Designing a minibinder against a Verrucomicrobiota tetratricopeptide repeat domain protein

Target sequence: MLSDREKILFKKSLTYANGYRELAMFDDALAELDNLDDAYKAQKELHQMRLAILMEAKRWKEALPFANILASSDSSDPGNFVNLAYVTRRASGIEGAQIILENAANRFPDEAIIQYNLGCYATCNNELDTAKKHLLAAFKLDQNYLEMALKDEDVAPLQSWLSSIPKSQ

Starting binder, 66 residues: MKNKFKKKLTEEEFELYAKFKAEIMSGIGFLSDEDPPSEEFIEAKEVILKHFTEEEKREFFEEIKQ

This is the structural model for those sequences.
Amino acid sequence: MLSDREKILFKKSLTYANGYRELAMFDDALAELDNLDDAYKAQKELHQMRLAILMEAKRWKEALPFANILASSDSSDPGNFVNLAYVTRRASGIEGAQIILENAANRFPDEAIIQYNLGCYATCNNELDTAKKHLLAAFKLDQNYLEMALKDEDVAPLQSWLSSIPKSQ
Amino acid sequence: MKNKFKKKLTEEEFELYAKFKAEIMSGIGFLSDEDPPSEEFIEAKEVILKHFTEEEKREFFEEIKQ
Repeated sequence: MLSDREKILFKKSLTYANGYRELAMFDDALAELDNLDDAYKAQKELHQMRLAILMEAKRWKEALPFANILASSDSSDPGNFVNLAYVTRRASGIEGAQIILENAANRFPDEAIIQYNLGCYATCNNELDTAKKHLLAAFKLDQNYLEMALKDEDVAPLQSWLSSIPKSQ
Repeated sequence: MKNKFKKKLTEEEFELYAKFKAEIMSGIGFLSDEDPPSEEFIEAKEVILKHFTEEEKREFFEEIKQ
């Protein structure tokens, strides 16, 4: 458990790392976090900041361990599995990402983003009937995904079908 | 001591730079997950990204951390 002084120093280091990240100075951002004492290294917020930096830097293979740590240690947050799948797709390929989100969909059936990304993976795999099923589920959960899908290169093969879907309002 | 970035920027751009510096130093807008960045903060960031080299960005942070 961190003391009040340790919490202040930790917050200051996160503040500086975030400032570096905002200016796209990703190595300096990571170095700021690497200077923290071992007492801070298990903090969830540290892993979250590292992951954010590495994802924005598009350093996918380096991001993967931190995405895994967050998904395993905070498994009640569907966002951690979404991030893990996002990183896995870019580090290793769609097959791994698809497995991750298929498993997560069972636990989090009301997360539109999980269904949407499964639709994207199925489209990329040319499984278009499966893709439509997932995309319709995503649109039912959150209609804003329809407008996103109309602009998304991952689902470009379904453009005519997407354009035929009536907007509810 | 004269701020070397002042010669590089218009008066309006320098005011945005000063606001960006103040917000980073305070942590306001970075650590609040309930408050989005202000439009002025976003504009200030764009000024720095447009005009500053990597070395100048590092010098900016060295000043902040002192």

The site was mostly helical. Target Y16, G19, Y20, L23 and the loop residue M25 offered a largely nonpolar surface, accompanied by the acidic E22, D28 and E32. The starting binder gathered F20 from helix 1, I48 and L49 from helix 2, and K57, F60 and F61 from helix 3 around target L23. Binder K45, R58 and K65 formed salt bridges to target E22, D28 and E32, respectively.

All structures and outcomes here came from computation, and no affinity was measured. Every substitution was in the binder, and each mutant was compared with the working design, the best one up to that point.

1. F30Q, I48V and E56N together were predicted to be damaging. Loop residue F30 had rested against target N18 and I48 against target L23, while E56 had no steady partner. The mutant could not be placed reliably on the target, so lost nonpolar packing was only a possible cause.

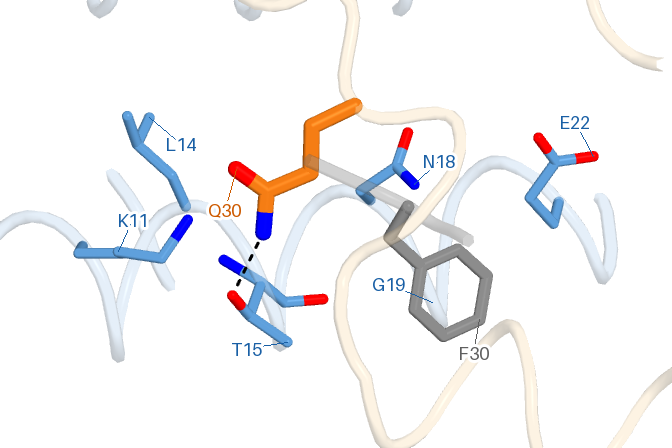
F30Q is shown near target T15, N18, G19 and E22, with the old side chain gray, the new one orange and target residues blue. Dashes in these pictures mark polar contacts in a single prediction; the text counts only contacts that most of the models share.

2. S32F was predicted to be advantageous and entered the working design. The small loop serine had made no lasting contact, whereas phenylalanine lay against target E45 and Q48. Even polar side chains have nonpolar carbon stems, and covering these with a ring probably extended the interface.

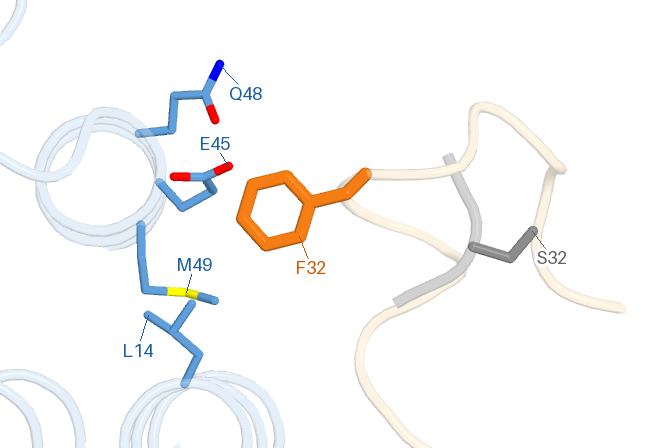
S32F is shown with target L14, E45, Q48 and M49, the old binder laid onto the new pose.

3. The E62F mutant was expected to be a weaker binder. E62, on helix 3, had only grazed target Y20. An aromatic ring can pair with tyrosine, but no dependable model of the complex emerged, and the contacts left the decline unexplained.

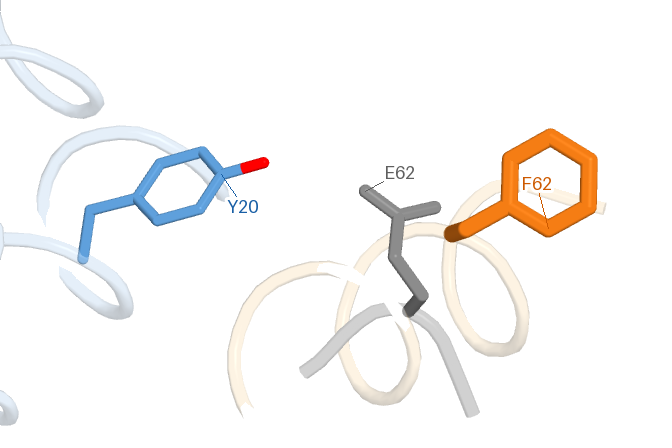
E62F is shown beside target Y20.

4. Combining F41M, I48F and F61W was predicted to be severely damaging. F41 had touched target E22, I48 had met target L23, and F61 had covered target G19, Y20 and L23. Two enlarged side chains may have crowded that leucine, although the mutant's position was uncertain and no single substitution could be blamed.

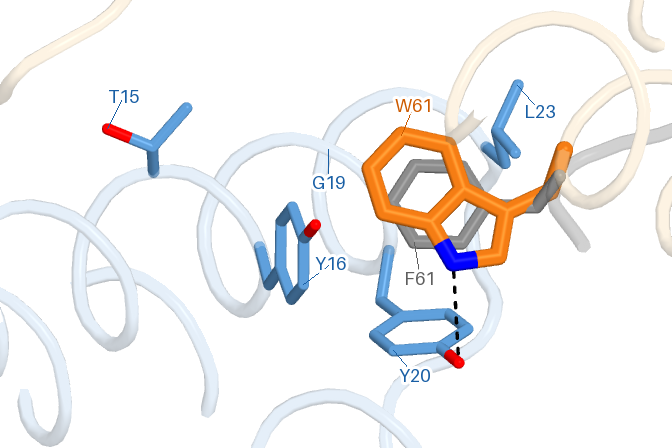
F61W is shown with target Y16, G19, Y20 and L23.

5. L49N was predicted to be tolerated, with little net change, and was not kept. Leucine on helix 2 had pressed against target L23, which asparagine only brushed. Binder F60 also lost that leucine, and binder K57 and K65 lost hydrogen bonds, while binder E54 gained contact with target M25. The contacts did not explain why these losses cost so little.

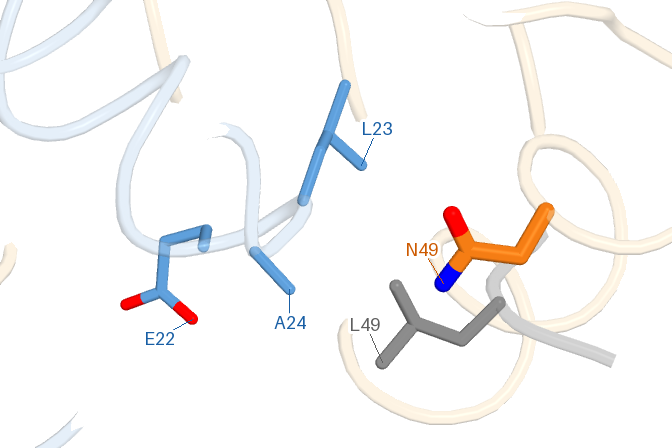
L49N is shown with target E22, L23 and A24.

6. With F20V, the design was expected to be a weaker binder. The ring had reached from helix 1 to target L23. Valine is shorter and less favorable in helices, and either property might have mattered, but its contacts could not be modelled with confidence.

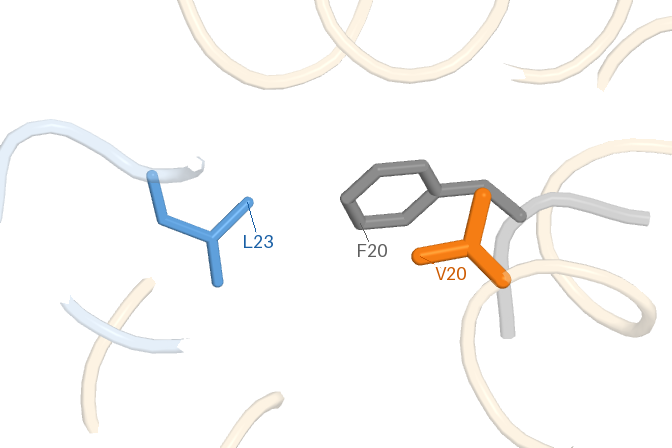
F20V is shown beside target L23.

7. R58P was predicted to be damaging. Arginine had formed a salt bridge with target D28, and the mutant had no reliable placement. Proline both removes the charge and interrupts helical hydrogen bonding, so the cost could have come from the lost bridge, a distorted helix 3, or both.

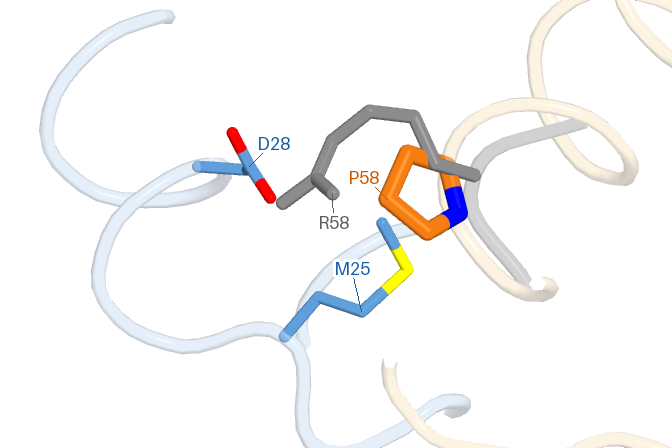
R58P is shown with target M25 and D28.

8. The mutant carrying L49W, E54V and K65I was expected to be a much weaker binder. L49 had contacted target L23, E54 had sat near the like-charged target D28, and K65 had lain along target Y16 while hydrogen bonding to target Y20. The new arrangement was uncertain, but tryptophan's bulk or the missing lysine may have outweighed any relief of repulsion.

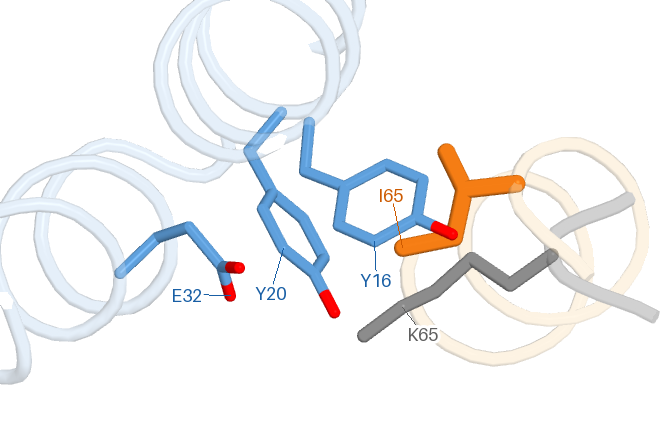
K65I is shown with target Y16, Y20 and E32, the mutant laid onto the earlier design's pose.

9. F61M was expected to give a stronger binder and was carried forward. Methionine on helix 3 kept the ring's contacts with target G19, Y20 and L23 and added target Y16. Binder I24 also gained target E22, and binder I64 gained target Y16. A flexible chain plausibly followed this surface better than a rigid ring, letting its neighbors settle closer.

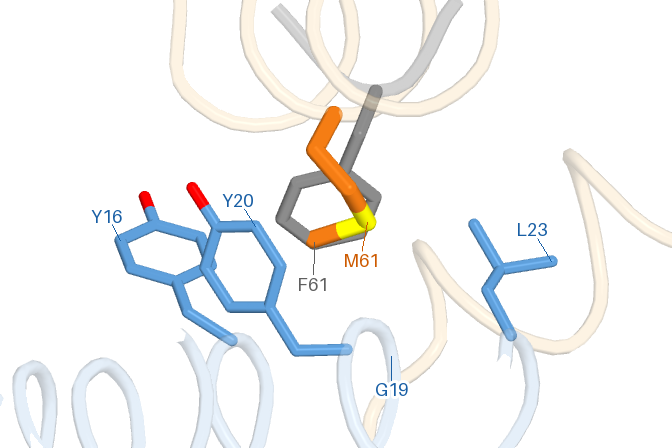
F61M is shown with target Y16, G19, Y20 and L23.

10. Together, G27I, E62M and I64R were predicted to be highly damaging. Loop residue G27 and helix residue E62 had made glancing contacts with target T15 and Y20, respectively, and I64 had leaned on target Y16. No trustworthy complex was obtained. Lost loop flexibility or a charge at a nonpolar contact could have contributed.

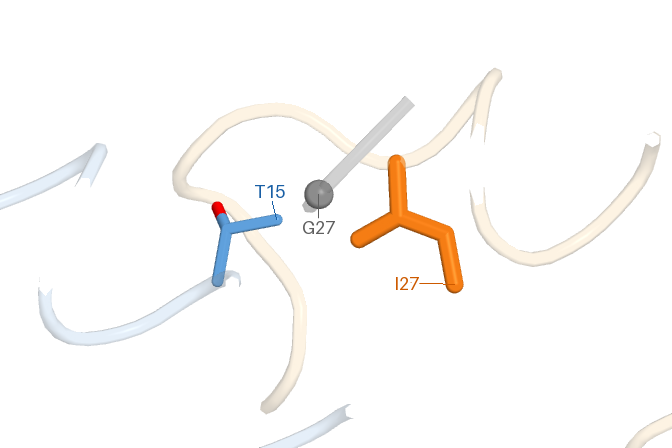
G27I is shown beside target T15.

11. K2E was predicted to be neutral, and the working design stayed as it was. Neither residue at this loop position near the binder's N terminus held a target contact, which probably made the charge reversal unimportant. Binder I24 lost its contact with target E22 at no evident cost.

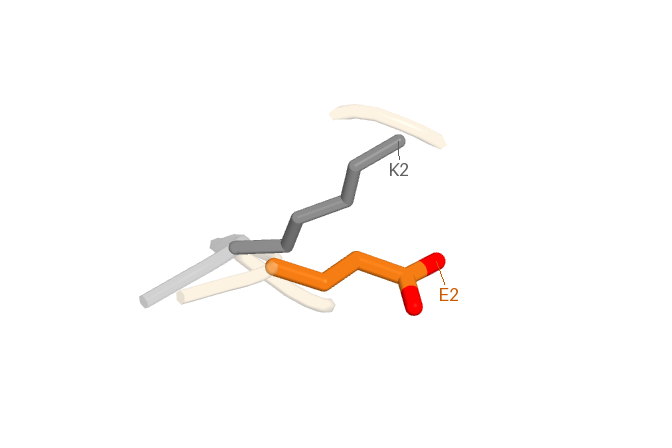
K2E is shown with no target residue close enough to draw.

12. K2E combined with A18K and F30A was predicted to be advantageous, and all three were kept. Binder positions 2 and 18 had no steady target contact before or after. F30 by then only skimmed target N18 and E22, and alanine gave up even that. Since K2E alone had been neutral, the other substitutions were likelier contributors, but no new contact accounted for the gain.

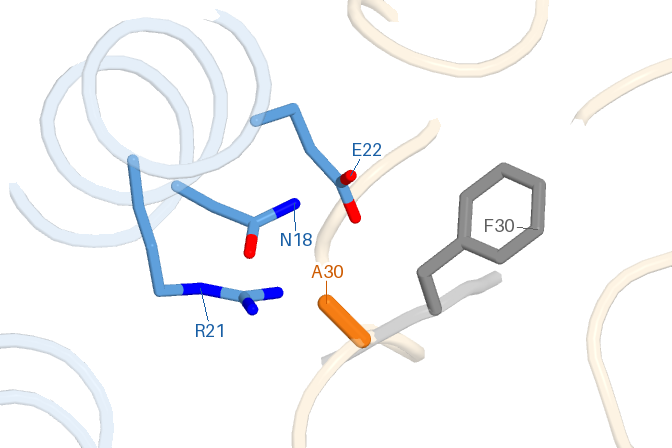
F30A is shown with target N18, R21 and E22.

13. The K45A mutant was expected to be a weaker binder. Alanine on helix 2 still touched target E22 but could not replace lysine's salt bridge to it. This single substitution suggested that the charge pairing itself mattered.

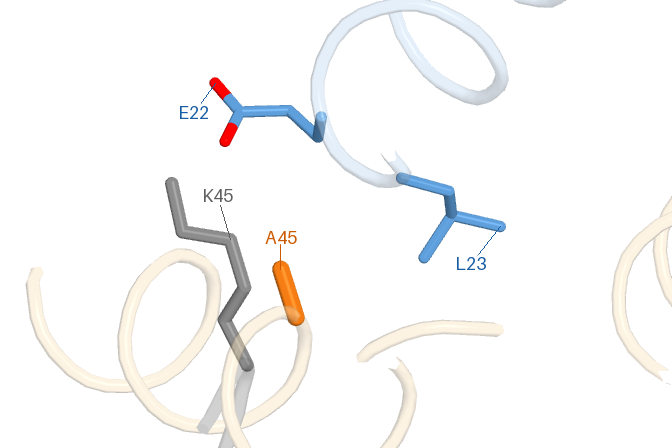
K45A is shown with target E22 and L23.

14. F20I, F41L and K65E were expected to yield a far weaker binder. F20 had contacted target L23, F41 target E22, and K65 target Y16, Y20 and E32. None of the replacements held a steady contact, and binder M61 lost target Y16. Smaller side chains and a charge reversal that broke the bridge to target E32 were both plausible causes.

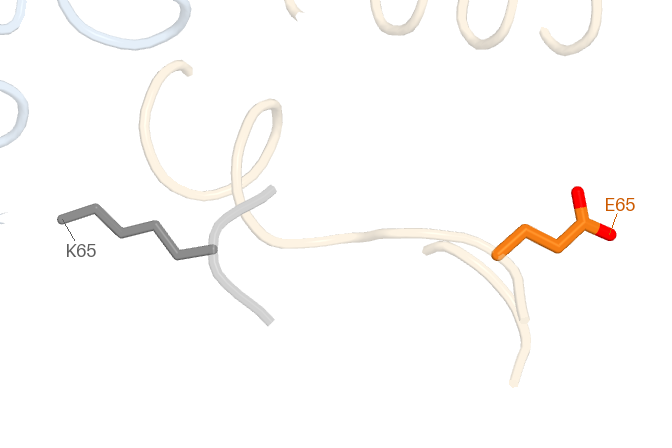
K65E is shown with the old binder laid onto the new pose and no target residue close enough to draw.

15. The set I24L, L31P and F60L was predicted to be advantageous and joined the working design. Binder position 24 kept target G19 and exchanged target E22 for N18. In the loop, L31 had touched target M49, whereas proline also reached target R21 and A52. L60 retained only a light contact with target L23. Binder M25 gained target T15, and the backbone of binder G29 hydrogen bonded to target R21. Proline may have held the loop in a useful shape, although its effect was not isolated.

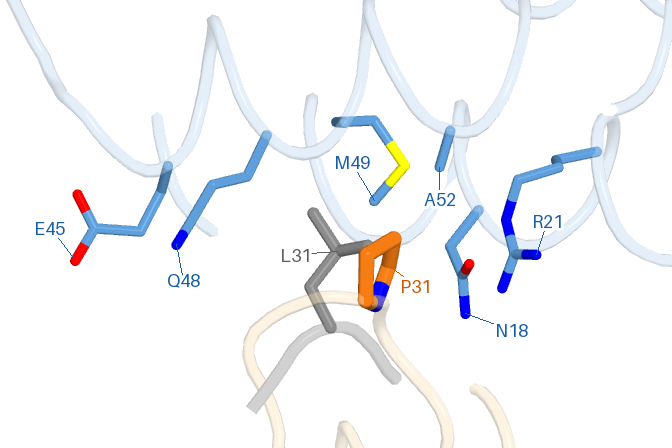
L31P is shown with target residues including R21, M49 and A52.

16. L24T, P31A and K57R were jointly predicted to be damaging. Threonine only grazed target T15 and G19, where leucine had rested on target N18 and G19, and alanine lost proline's contacts. Arginine preserved lysine's packing and its hydrogen bond to the backbone of target L23. Binder M25 and G29 lost their new contacts, and binder E54 approached the like-charged target D28. The pattern pointed more toward binder positions 24 and 31 than 57.

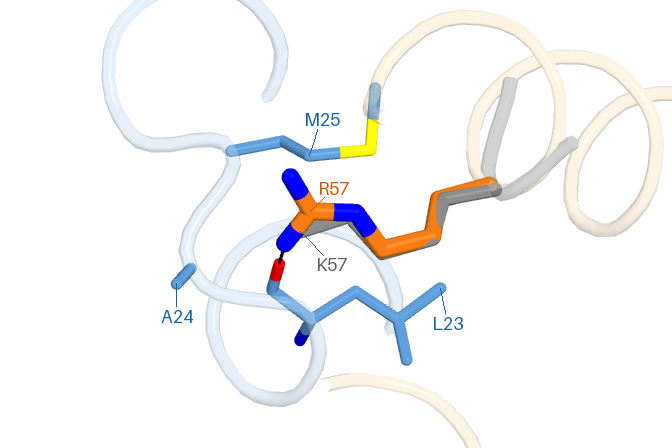
K57R is shown with target L23, A24 and M25.

17. The reversion M61F was expected to produce a much weaker binder. Phenylalanine kept target G19, Y20 and L23 but traded target Y16 for M25. Binder F20 lost target E22 and binder L24 lost target N18, although the backbone of binder I28 gained a hydrogen bond to that asparagine. As in mutant 9, methionine appeared to seat the surrounding interface better.

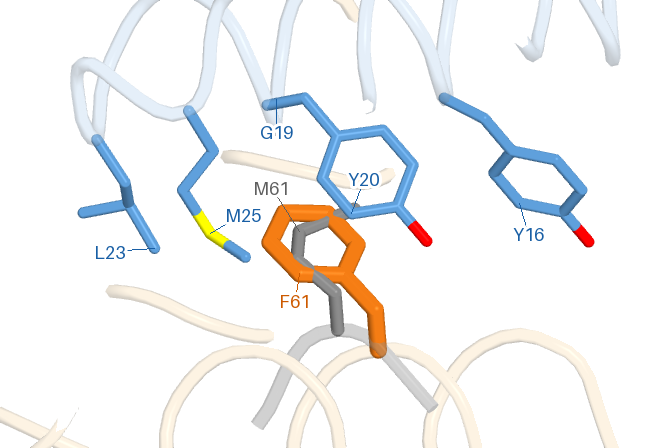
M61F is shown with target Y16, G19, Y20, L23 and M25.

18. With E23D, M25K and E56D, the mutant was expected to be a stronger binder and became the working design. Binder positions 23 and 56 remained without steady partners, and K25 only brushed target T15, where methionine had packed. Elsewhere, binder L24 gained target E22, L60 settled against target L23, and K65 added a backbone hydrogen bond with target Y16. Binder F20 and L24 lost target E22 and N18, respectively. The benefit may therefore have been indirect, arising from a shift in fit.

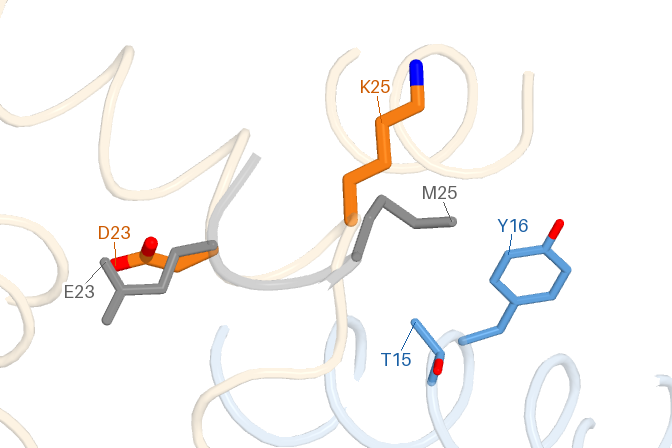
M25K and E23D are shown with target T15 and Y16.

19. L49F, R58Y and L60K together were predicted to be severely damaging. Both leucines had contacted target L23, while R58 had lain against target M25 and paired with target D28. The mutant could not be positioned with confidence. Added bulk and charge at a nonpolar patch, along with the lost salt bridge, offered possible reasons.

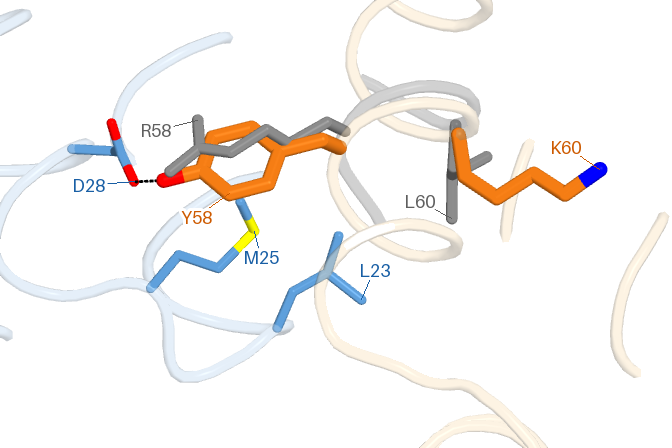
R58Y and L60K are shown with target L23, M25 and D28.

Mutant 18 was the best design overall and was expected to be a far stronger binder than the start, with a confidently predicted interface. It carried K2E, A18K, E23D, I24L, M25K, F30A, L31P, S32F, E56D, F60L and F61M.

Final sequence: MENKFKKKLTEEEFELYKKFKADLKSGIGAPFDEDPPSEEFIEAKEVILKHFTEEDKRELMEEIKQ

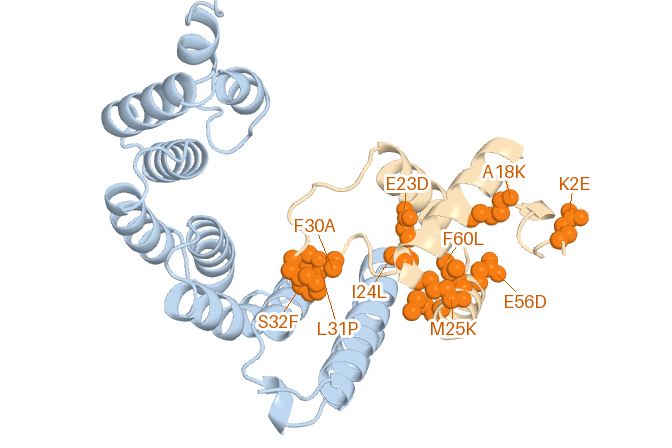
The whole final complex is shown with the target pale blue, the binder pale orange and side chains that differ from the start as orange spheres.

The predictions favored a nonpolar cluster around target L23, supplied by binder F20, L49, L60 and M61, with K57 hydrogen bonding to that leucine's backbone. Position 20 preferred phenylalanine to valine, and position 61 preferred flexible methionine, which also reached target Y16, to phenylalanine. Position 49 tolerated asparagine. In the binder's loop, aromatic F32 covered target L14, E45, Q48 and M49, P31 met target M49 and A52, and the G29 backbone bonded to target R21, though only F32 was tested alone.

The predictions also favored positive side chains facing the target's acids: binder K45 with target E22, R58 with target D28, and K65 with target E32, the evidence being cleanest for K45. They disfavored removing those charges, placing proline at binder position 58 or phenylalanine at 62, and combinations that brought bulkier rings or new charges into the nonpolar contacts with target L23 and Y16.